# A nanobody against a GNAT acetyltransferase domain

A lone arginine was the only charged residue in the largely hydrophobic site that this nanobody covered. The site, built from helices, a strand and adjoining loops, belonged to an acetyltransferase (GNAT) domain-containing protein from Prosthecobacter debontii. All structures and effects on binding described here were computed predictions, not measurements.

Target sequence: MEALECLLEYGFDTLGLHRVIAITSDQNHAAASLFRRLGFRQEAHHIEHRWYKSSWESEFVFALLKREWELRSQKEA

Starting nanobody (VHH, 113 residues): QVQLVESGGGLVQPGRSLRLSCAASGYPVSDLNIAWYRQAPGKQRELVASIFILGFTIYADSVKGRFTISRDNGKNTVYLQMNSLKPEDTAVYYCNVFPYDYWGQGTQVTVSS

Here is the predicted structure of the unmutated complex.
């Protein structure tokens, strides 16, 4: 949580990024839960599209816009 | 103290590939959150990609699908594989450990015909 918020704060608030993409294994429930809690939206689920460590892996793709980040920050203030 | 040394930069033609390395010392890379940033002359620094301890990755939209960040714990190194390079990728690339804000010295990547 703390490290991801640090990265997003720097990227959005300081560097002025418009949009970021987060990618994780669909079995990484902790990461997916973290993204949803921070307001990321799931934009894709790639089924068995990556060969990794001797198996086919599925991945979630999440995205967050700067304006969505800013709205979350206002509601938590 | 963690120290970071970037390498692998150079001059390449558009459409070619480079792999940048961020070699860490002082801490295992498996216990670090590491990001790549880039900065072209006269432009603001830009996030490129990040790999987290928890195993997920973050990418700027401009590099999604072309760049891949990865980690080799045995070599204590984080890599940025850059494919399909474009002139707009020309910059000094830095690796960074966050939230503790440790930075490397940077490696120059130049993409030109």
């Amino acid at each position: 949580m703390e490290a991801l918020e640090c990265l997003l704060e720097y990227g959005f608030d300081t560097l002025g990024l418009h949009r970021v993409i987060a990618i994780t294994s669909d079995q990484n429930h902790a990461a997916a839960s973290l993204f949803r809690r921070l307001g990321f939206r799931q934009e894709a689920h790639h089924i068995e599209h990556r060969w990794y460590k001797s198996s086919w892996e599925s991945e979630f793709v999440f995205a967050l816009l700067k304006r969505e980040w800013e709205l979350r920050s206002q509601k938590e203030a | 103290q963690v120290q970071l040394v970037e390498s692998g930069g150079g001059l390449v033609q558009p459409g070619r590939s480079l792999r940048l390395s961020c070699a860490a010392s002082g801490y295992p890379v498996s216990d670090l959150n590491i990001a790549w940033y880039r900065q072209a002359p006269g432009k603001q620094r830009e996030l490129v990609a990040s790999i987290f301890i928890l195993g997920f990755t973050i990418y700027a939209d401009s590099v999604k699908g072309r760049f891949t960040i990865s980690r080799d714990n045995g070599k204590n190194t984080v890599y940025l594989q850059m494919n399909s390079l474009k002139p707009e990728d020309t910059a000094v690339y830095y690796c960074n450990v966050f939230p503790y804000d440790y930075w490397g010295q940077g490696t120059q990547v130049t993409v030109s015909s």

Numbering ran sequentially along each chain and followed no antibody scheme. Each candidate was made from, and compared with, the best design so far, called the reference.

In the starting model, the binder's CDR2 paired with the target strand through backbone hydrogen bonds, Thr57 to target Ile23 and Tyr59 to target Ile21. Binder Phe52, Phe98 and Pro99 lay against the target's first helix, while Phe56 reached between the helices. In the framework, Asp61 formed a salt bridge with the arginine, target Arg19.

## The aromatic residues of CDR2

With p.Tyr59Gly applied, predicted binding was reduced. Glycine kept the backbone hydrogen bond to target Ile21 but lost the ring's packing on target Ile23. Binder Ile58 picked up target Val20, while binder Leu54 lost target Ala30 and Ala31. The ring presumably added hydrophobic contact and steadied the paired strand.

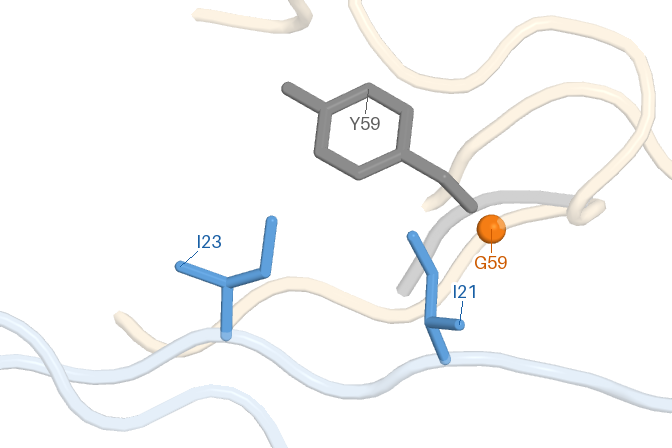
Binder p.Tyr59Gly beside target Ile21 and Ile23, with the old side chain gray, the new one orange and target residues blue. These views use one predicted model apiece and draw its polar contacts as dashes; the text counts only contacts that most of the models share.

As far as predicted binding went, p.Phe52Tyr was strongly detrimental. Phenylalanine had rested on Ala3, Leu4 and Leu7 of the target's first helix, and the variant could not be placed reliably. Tyrosine adds only a hydroxyl, which probably found neither room nor a hydrogen-bond partner among these nonpolar residues.

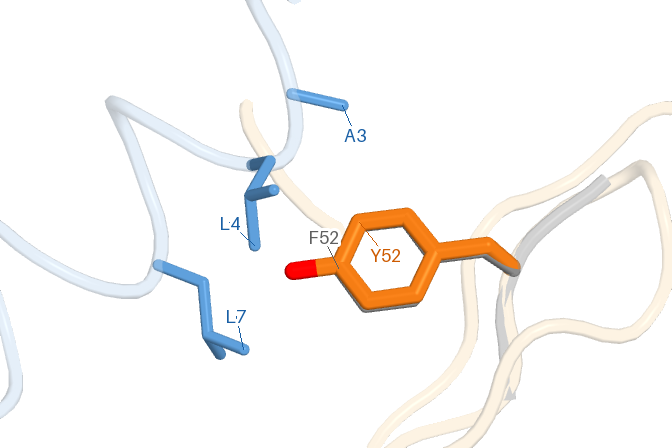
Binder p.Phe52Tyr, laid onto the reference pose, with target Ala3, Leu4 and Leu7.

The p.Tyr59Glu substitution seemed to hurt predicted binding severely. No dependable binding mode remained in place of the tyrosine's contacts with target Ile21 and Ile23. Glutamate fared worse than glycine had, suggesting that a charge beside these isoleucines carried a cost beyond the loss of the ring.

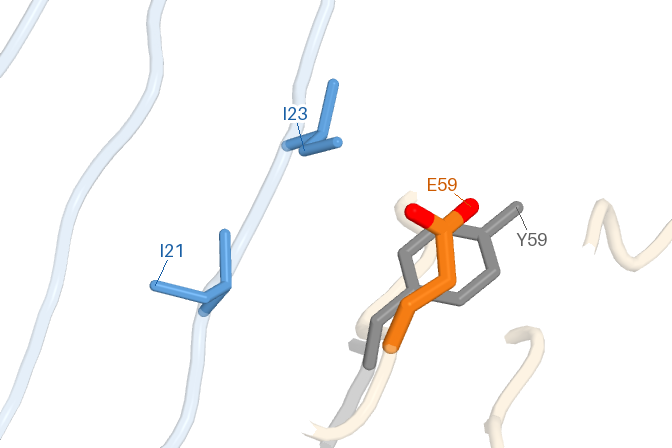
Binder p.Tyr59Glu, laid onto the reference pose, with target Ile21 and Ile23.

As for p.Phe56Met, the binder was predicted to bind far worse. Phenylalanine had occupied a pocket lined by target Leu4, Thr24, Ala31, Leu34 and Phe35, and with methionine the arrangement of the complex became uncertain. Methionine is also hydrophobic, but its slender, flexible chain probably could not fill the space as a rigid ring did.

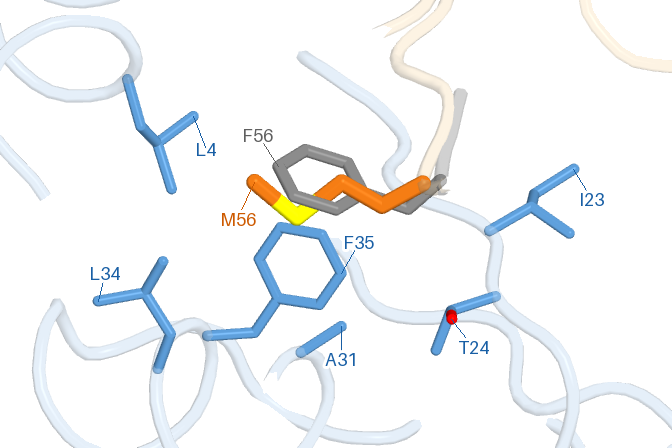
Binder p.Phe56Met with target Leu4, Ile23, Thr24, Ala31, Leu34 and Phe35.

## The rim of the interface

The p.Tyr100Arg variant was expected to bind more tightly than the reference, and it became the new reference. Neither residue at this CDR3 position touched the target consistently, so the contacts did not explain the gain. An effect on loop shape or overall charge was possible.

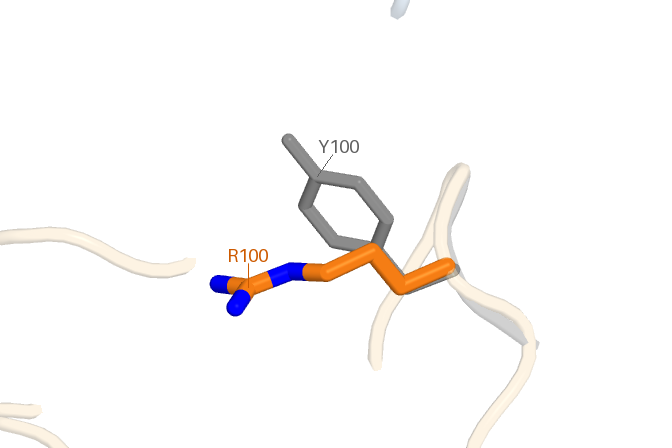
Binder p.Tyr100Arg, with no target residue close enough to be drawn.

In terms of predicted binding, p.Ser30Arg/p.Pro99Gly left the binder on par with the reference, which was retained. Position 30, in CDR1, made no lasting contact with either side chain. Glycine gave up the proline's packing on target Cys6. Elsewhere, binder Asp61 gained a backbone hydrogen bond with target Arg19, and binder Arg45 lost a hydrogen bond to target Tyr10. The Cys6 contact thus appeared dispensable, although gains and losses may have cancelled.

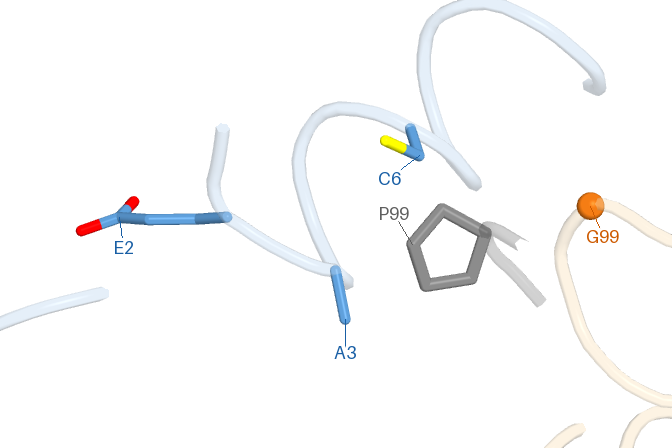
Binder p.Pro99Gly with target Glu2, Ala3 and Cys6.

With p.Gly55Gln/p.Asp101Asn applied, predicted binding was enhanced, and both substitutions were carried forward. Binder Gly55 had only grazed target Asn28, and glutamine brushed both Asn28 and Thr24. Position 101 lost a negative charge but had no stable target contact before or after. Glutamine may have suited this polar edge, but the contacts were faint and neither substitution could be credited alone.

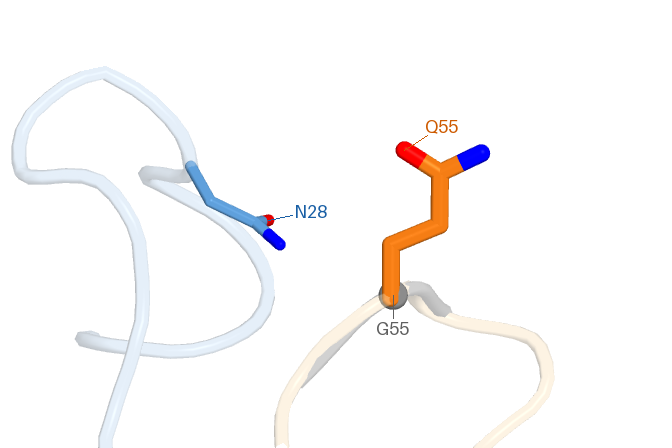
Binder p.Gly55Gln with target Asn28.

## The helical face and the surrounding loops

As far as predicted binding went, p.Ser50Leu was highly detrimental. The small serine had sat against target Leu7, and leucine left the binder without a well-defined position on the target. Although a hydrophobic residue would seem a natural partner for Leu7, there was probably too little room for one this large.

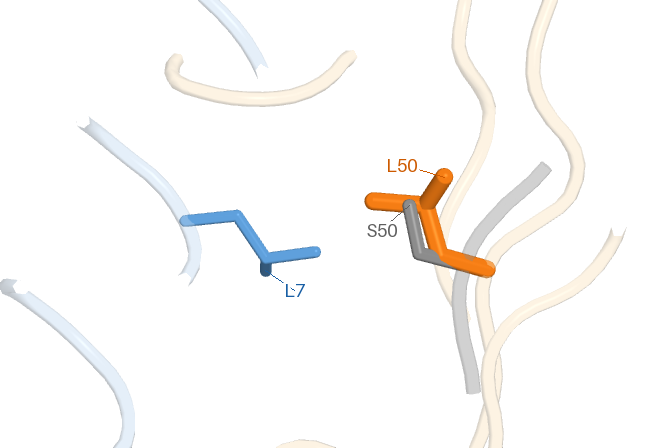
Binder p.Ser50Leu with target Leu7.

The p.Ser30Arg/p.Pro99Thr pair seemed to weaken predicted binding greatly. Arg30 again stayed clear of the target, and threonine only skimmed target Cys6, where proline had packed. Binder Ile58 gained target Leu4, but binder Ser50 lost target Leu7, and binder Arg45 and Trp103 both lost target Tyr10. Because Arg30 had been tolerated alongside Gly99, the branched threonine was the likelier cause, perhaps by reshaping CDR3 against the helix.

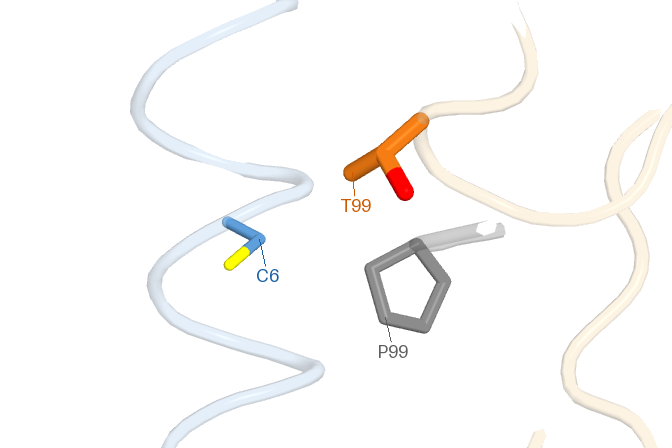
Binder p.Pro99Thr with target Cys6, the old binder laid onto the new pose.

As for p.Leu54Met/p.Phe56Pro, the binder ended up with far poorer predicted binding. Leu54 had made a backbone hydrogen bond to target Asn28 and Phe56 had filled the pocket between the helices, but the variant had no trustworthy pose. Proline removes the ring and restricts the backbone, which could account for the loss, although its effect was not separated from that of Met54.

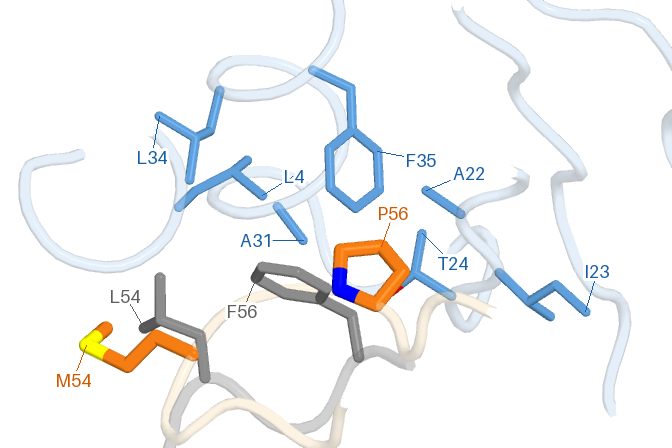
Binder p.Leu54Met/p.Phe56Pro, laid onto the reference pose, with target Leu4, Ala22, Ile23, Thr24, Ala31, Leu34 and Phe35.

The p.Ser30Arg variant was expected to bind about as well as the reference, and it was not adopted. Neither serine nor arginine engaged the target. This neutral result on the same reference strengthened the inference that threonine had caused the loss in p.Ser30Arg/p.Pro99Thr.

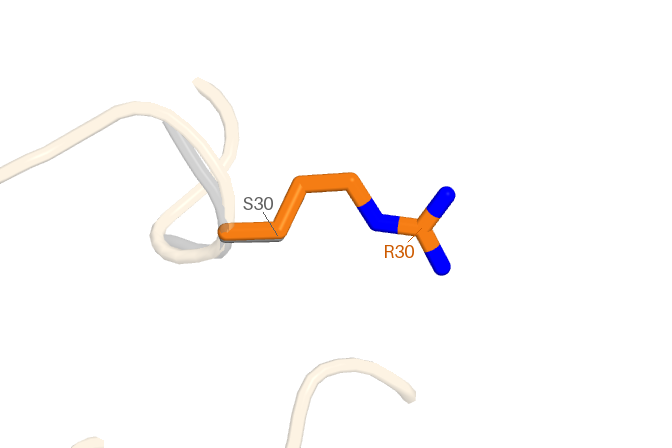
Binder p.Ser30Arg, with no target residue near enough to be shown.

In terms of predicted binding, p.Ser50Gly made the binder superior to the reference, which it replaced. Glycine gave up the serine's contact with target Leu7, and binder Leu47 lost target Leu17, so added contacts did not account for the gain. The preference for glycine over serine, and for serine over leucine, suggested that the target helix needed clearance here.

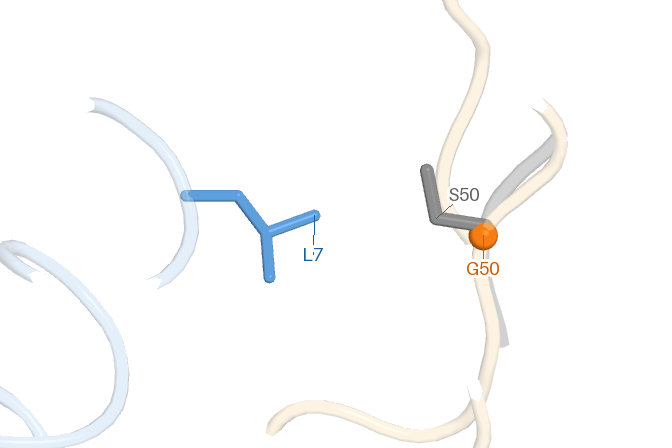
Binder p.Ser50Gly with target Leu7.

## The hydrophobic contacts of CDR2 and CDR3

With p.Phe52Leu applied, predicted binding was sharply reduced. In the current reference, phenylalanine lay on target Ala3 and Leu4, whereas leucine reached only Leu4. Binder Ile58 also lost target Val20. Hydrophobicity alone was apparently insufficient, and the broad, flat ring probably covered the helix better.

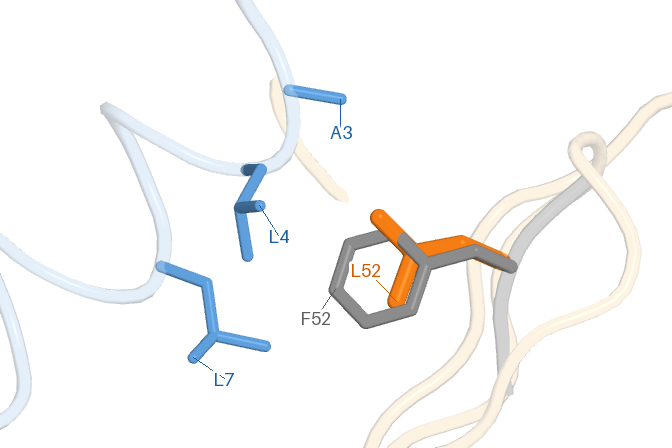
Binder p.Phe52Leu with target Ala3, Leu4 and Leu7.

As far as predicted binding went, p.Leu54Ile was detrimental. Isoleucine preserved the backbone hydrogen bond to target Asn28 and the packing on target Ala31, but no longer met target Ala30. Moving the branch closer to the backbone presumably gave a poorer fit to this shallow alanine surface.

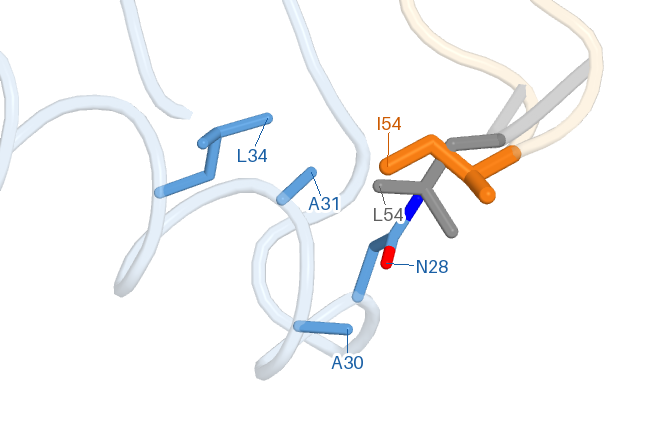
Binder p.Leu54Ile with target Asn28, Ala30, Ala31 and Leu34.

The p.Phe52Asn/p.Phe56Asn pair seemed to hurt predicted binding badly. The rings had covered target Ala3 and Leu4 and the pocket around target Leu34 and Phe35, and without them no convincing complex emerged. Small polar amides would be costly to bury on these surfaces and would leave them poorly filled. Their separate shares of the loss were unknown.

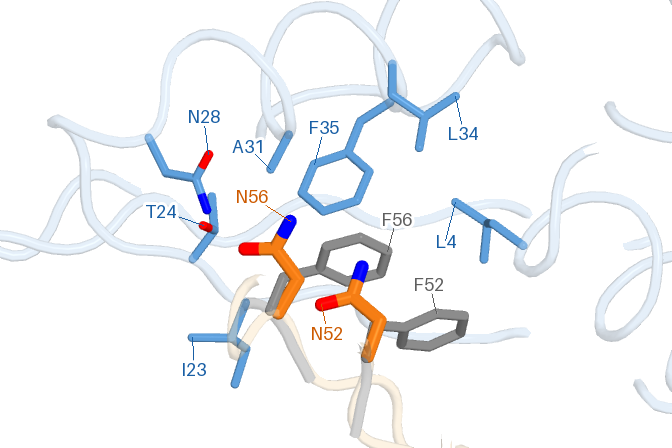
Binder p.Phe52Asn/p.Phe56Asn, laid onto the reference pose, with target Leu4, Ile23, Thr24, Asn28, Ala31, Leu34 and Phe35.

As for p.Phe52Tyr, now made on the current reference, the binder was predicted to bind much worse. The packing on target Ala3 and Leu4 gave way to an uncertain placement, as it had before. The intervening substitutions, including the nearby Gly50, had apparently not made the hydroxyl acceptable.

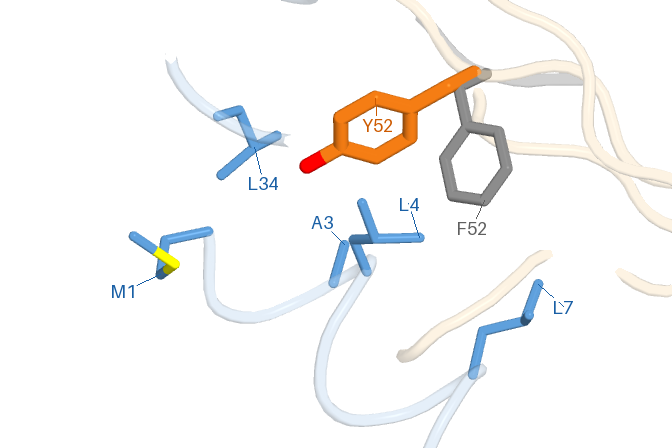
Binder p.Phe52Tyr with target Met1, Ala3, Leu4, Leu7 and Leu34.

The p.Phe98Ile variant was expected to bind about as tightly as the reference, which stayed in place. Isoleucine kept the ring's contacts with target Ala3 and Leu7, and binder Tyr37 gained a contact with Leu7. Unlike position 52, this CDR3 position seemed to be served adequately by an aliphatic side chain.

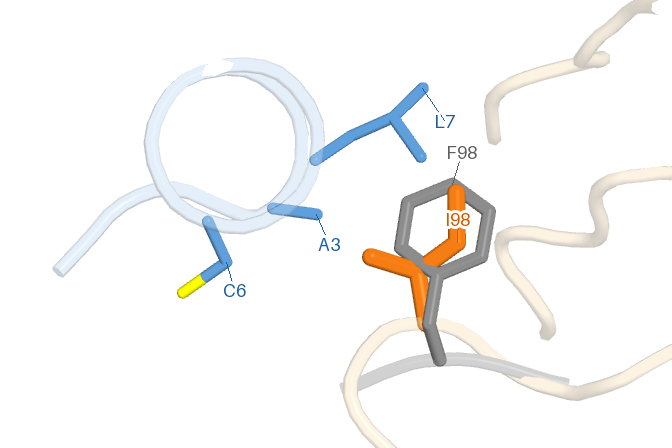
Binder p.Phe98Ile with target Ala3, Cys6 and Leu7.

In terms of predicted binding, p.Phe52Leu/p.Phe56Met made the binder far inferior to the reference. Leu52 kept target Leu4 but lost Ala3, while Met56 kept target Ala31, Leu34 and Phe35 but lost Leu4 and Thr24. Binder Leu47 regained target Leu17, but binder Arg45 lost its hydrogen bond to target Tyr10 and binder Ile58 lost target Val20. Each substitution had also been unfavorable alone, and both replacements covered less of the target than the rings had.

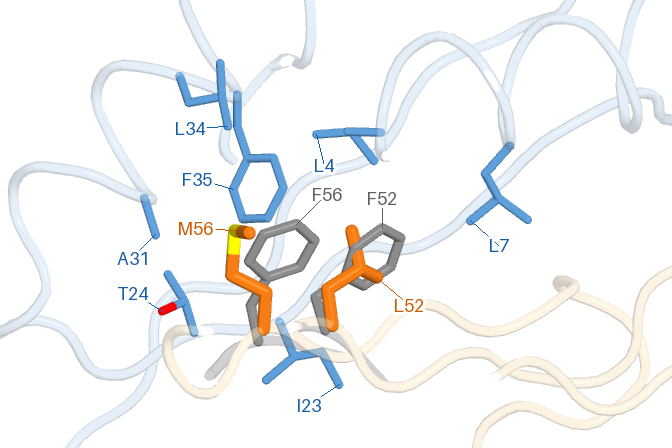
Binder p.Phe52Leu/p.Phe56Met with target Leu4, Leu7, Ile23, Thr24, Ala31, Leu34 and Phe35.

## The resulting design and the demands of the site

The best design carried p.Ser50Gly/p.Gly55Gln/p.Tyr100Arg/p.Asp101Asn. It was predicted to bind far better than the starting nanobody, and its interface was modelled with confidence.

Final sequence: QVQLVESGGGLVQPGRSLRLSCAASGYPVSDLNIAWYRQAPGKQRELVAGIFILQFTIYADSVKGRFTISRDNGKNTVYLQMNSLKPEDTAVYYCNVFPRNYWGQGTQVTVSS

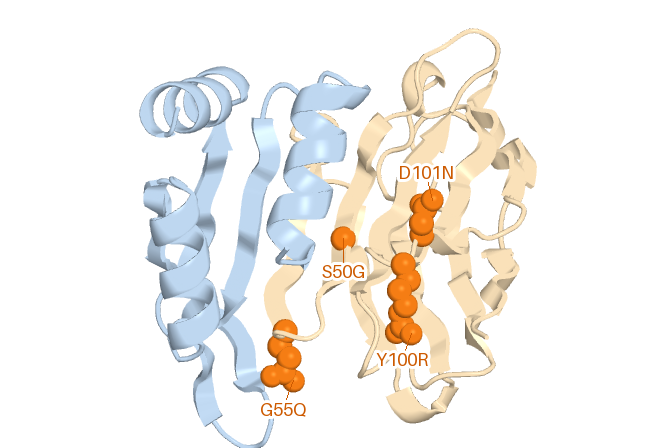
The whole final complex, with the target pale blue, the binder pale orange and the side chains that differ from the start as orange spheres.

The predictions favored an interface carried by the hydrophobic residues of the binder's CDR2. Phe52 covered target Ala3 and Leu4, Phe56 filled the pocket between the helices, and Leu54 lay over target Ala30 and Ala31. Beside them, binder residues 57 to 59 ran along the target strand, with the Tyr59 ring on target Ile23. The framework added the salt bridge from Asp61 to target Arg19, and contacts from Tyr37, Gln44 and Arg45 around target Tyr10 and Leu15, although none of these binder positions was varied.

Around this core, the predictions favored glycine at binder position 50, leaving room for target Leu7. They accepted phenylalanine or isoleucine at 98, proline or apparently glycine at 99, and serine or arginine at 30. They also favored Arg100 and the Gln55/Asn101 pair, for reasons the contacts left unclear. They disfavored bulk at 50, isoleucine at 54, glycine and especially glutamate at 59, and probably threonine at 99. Most consistently, they disfavored every tested replacement of Phe52 or Phe56, even by another hydrophobic residue.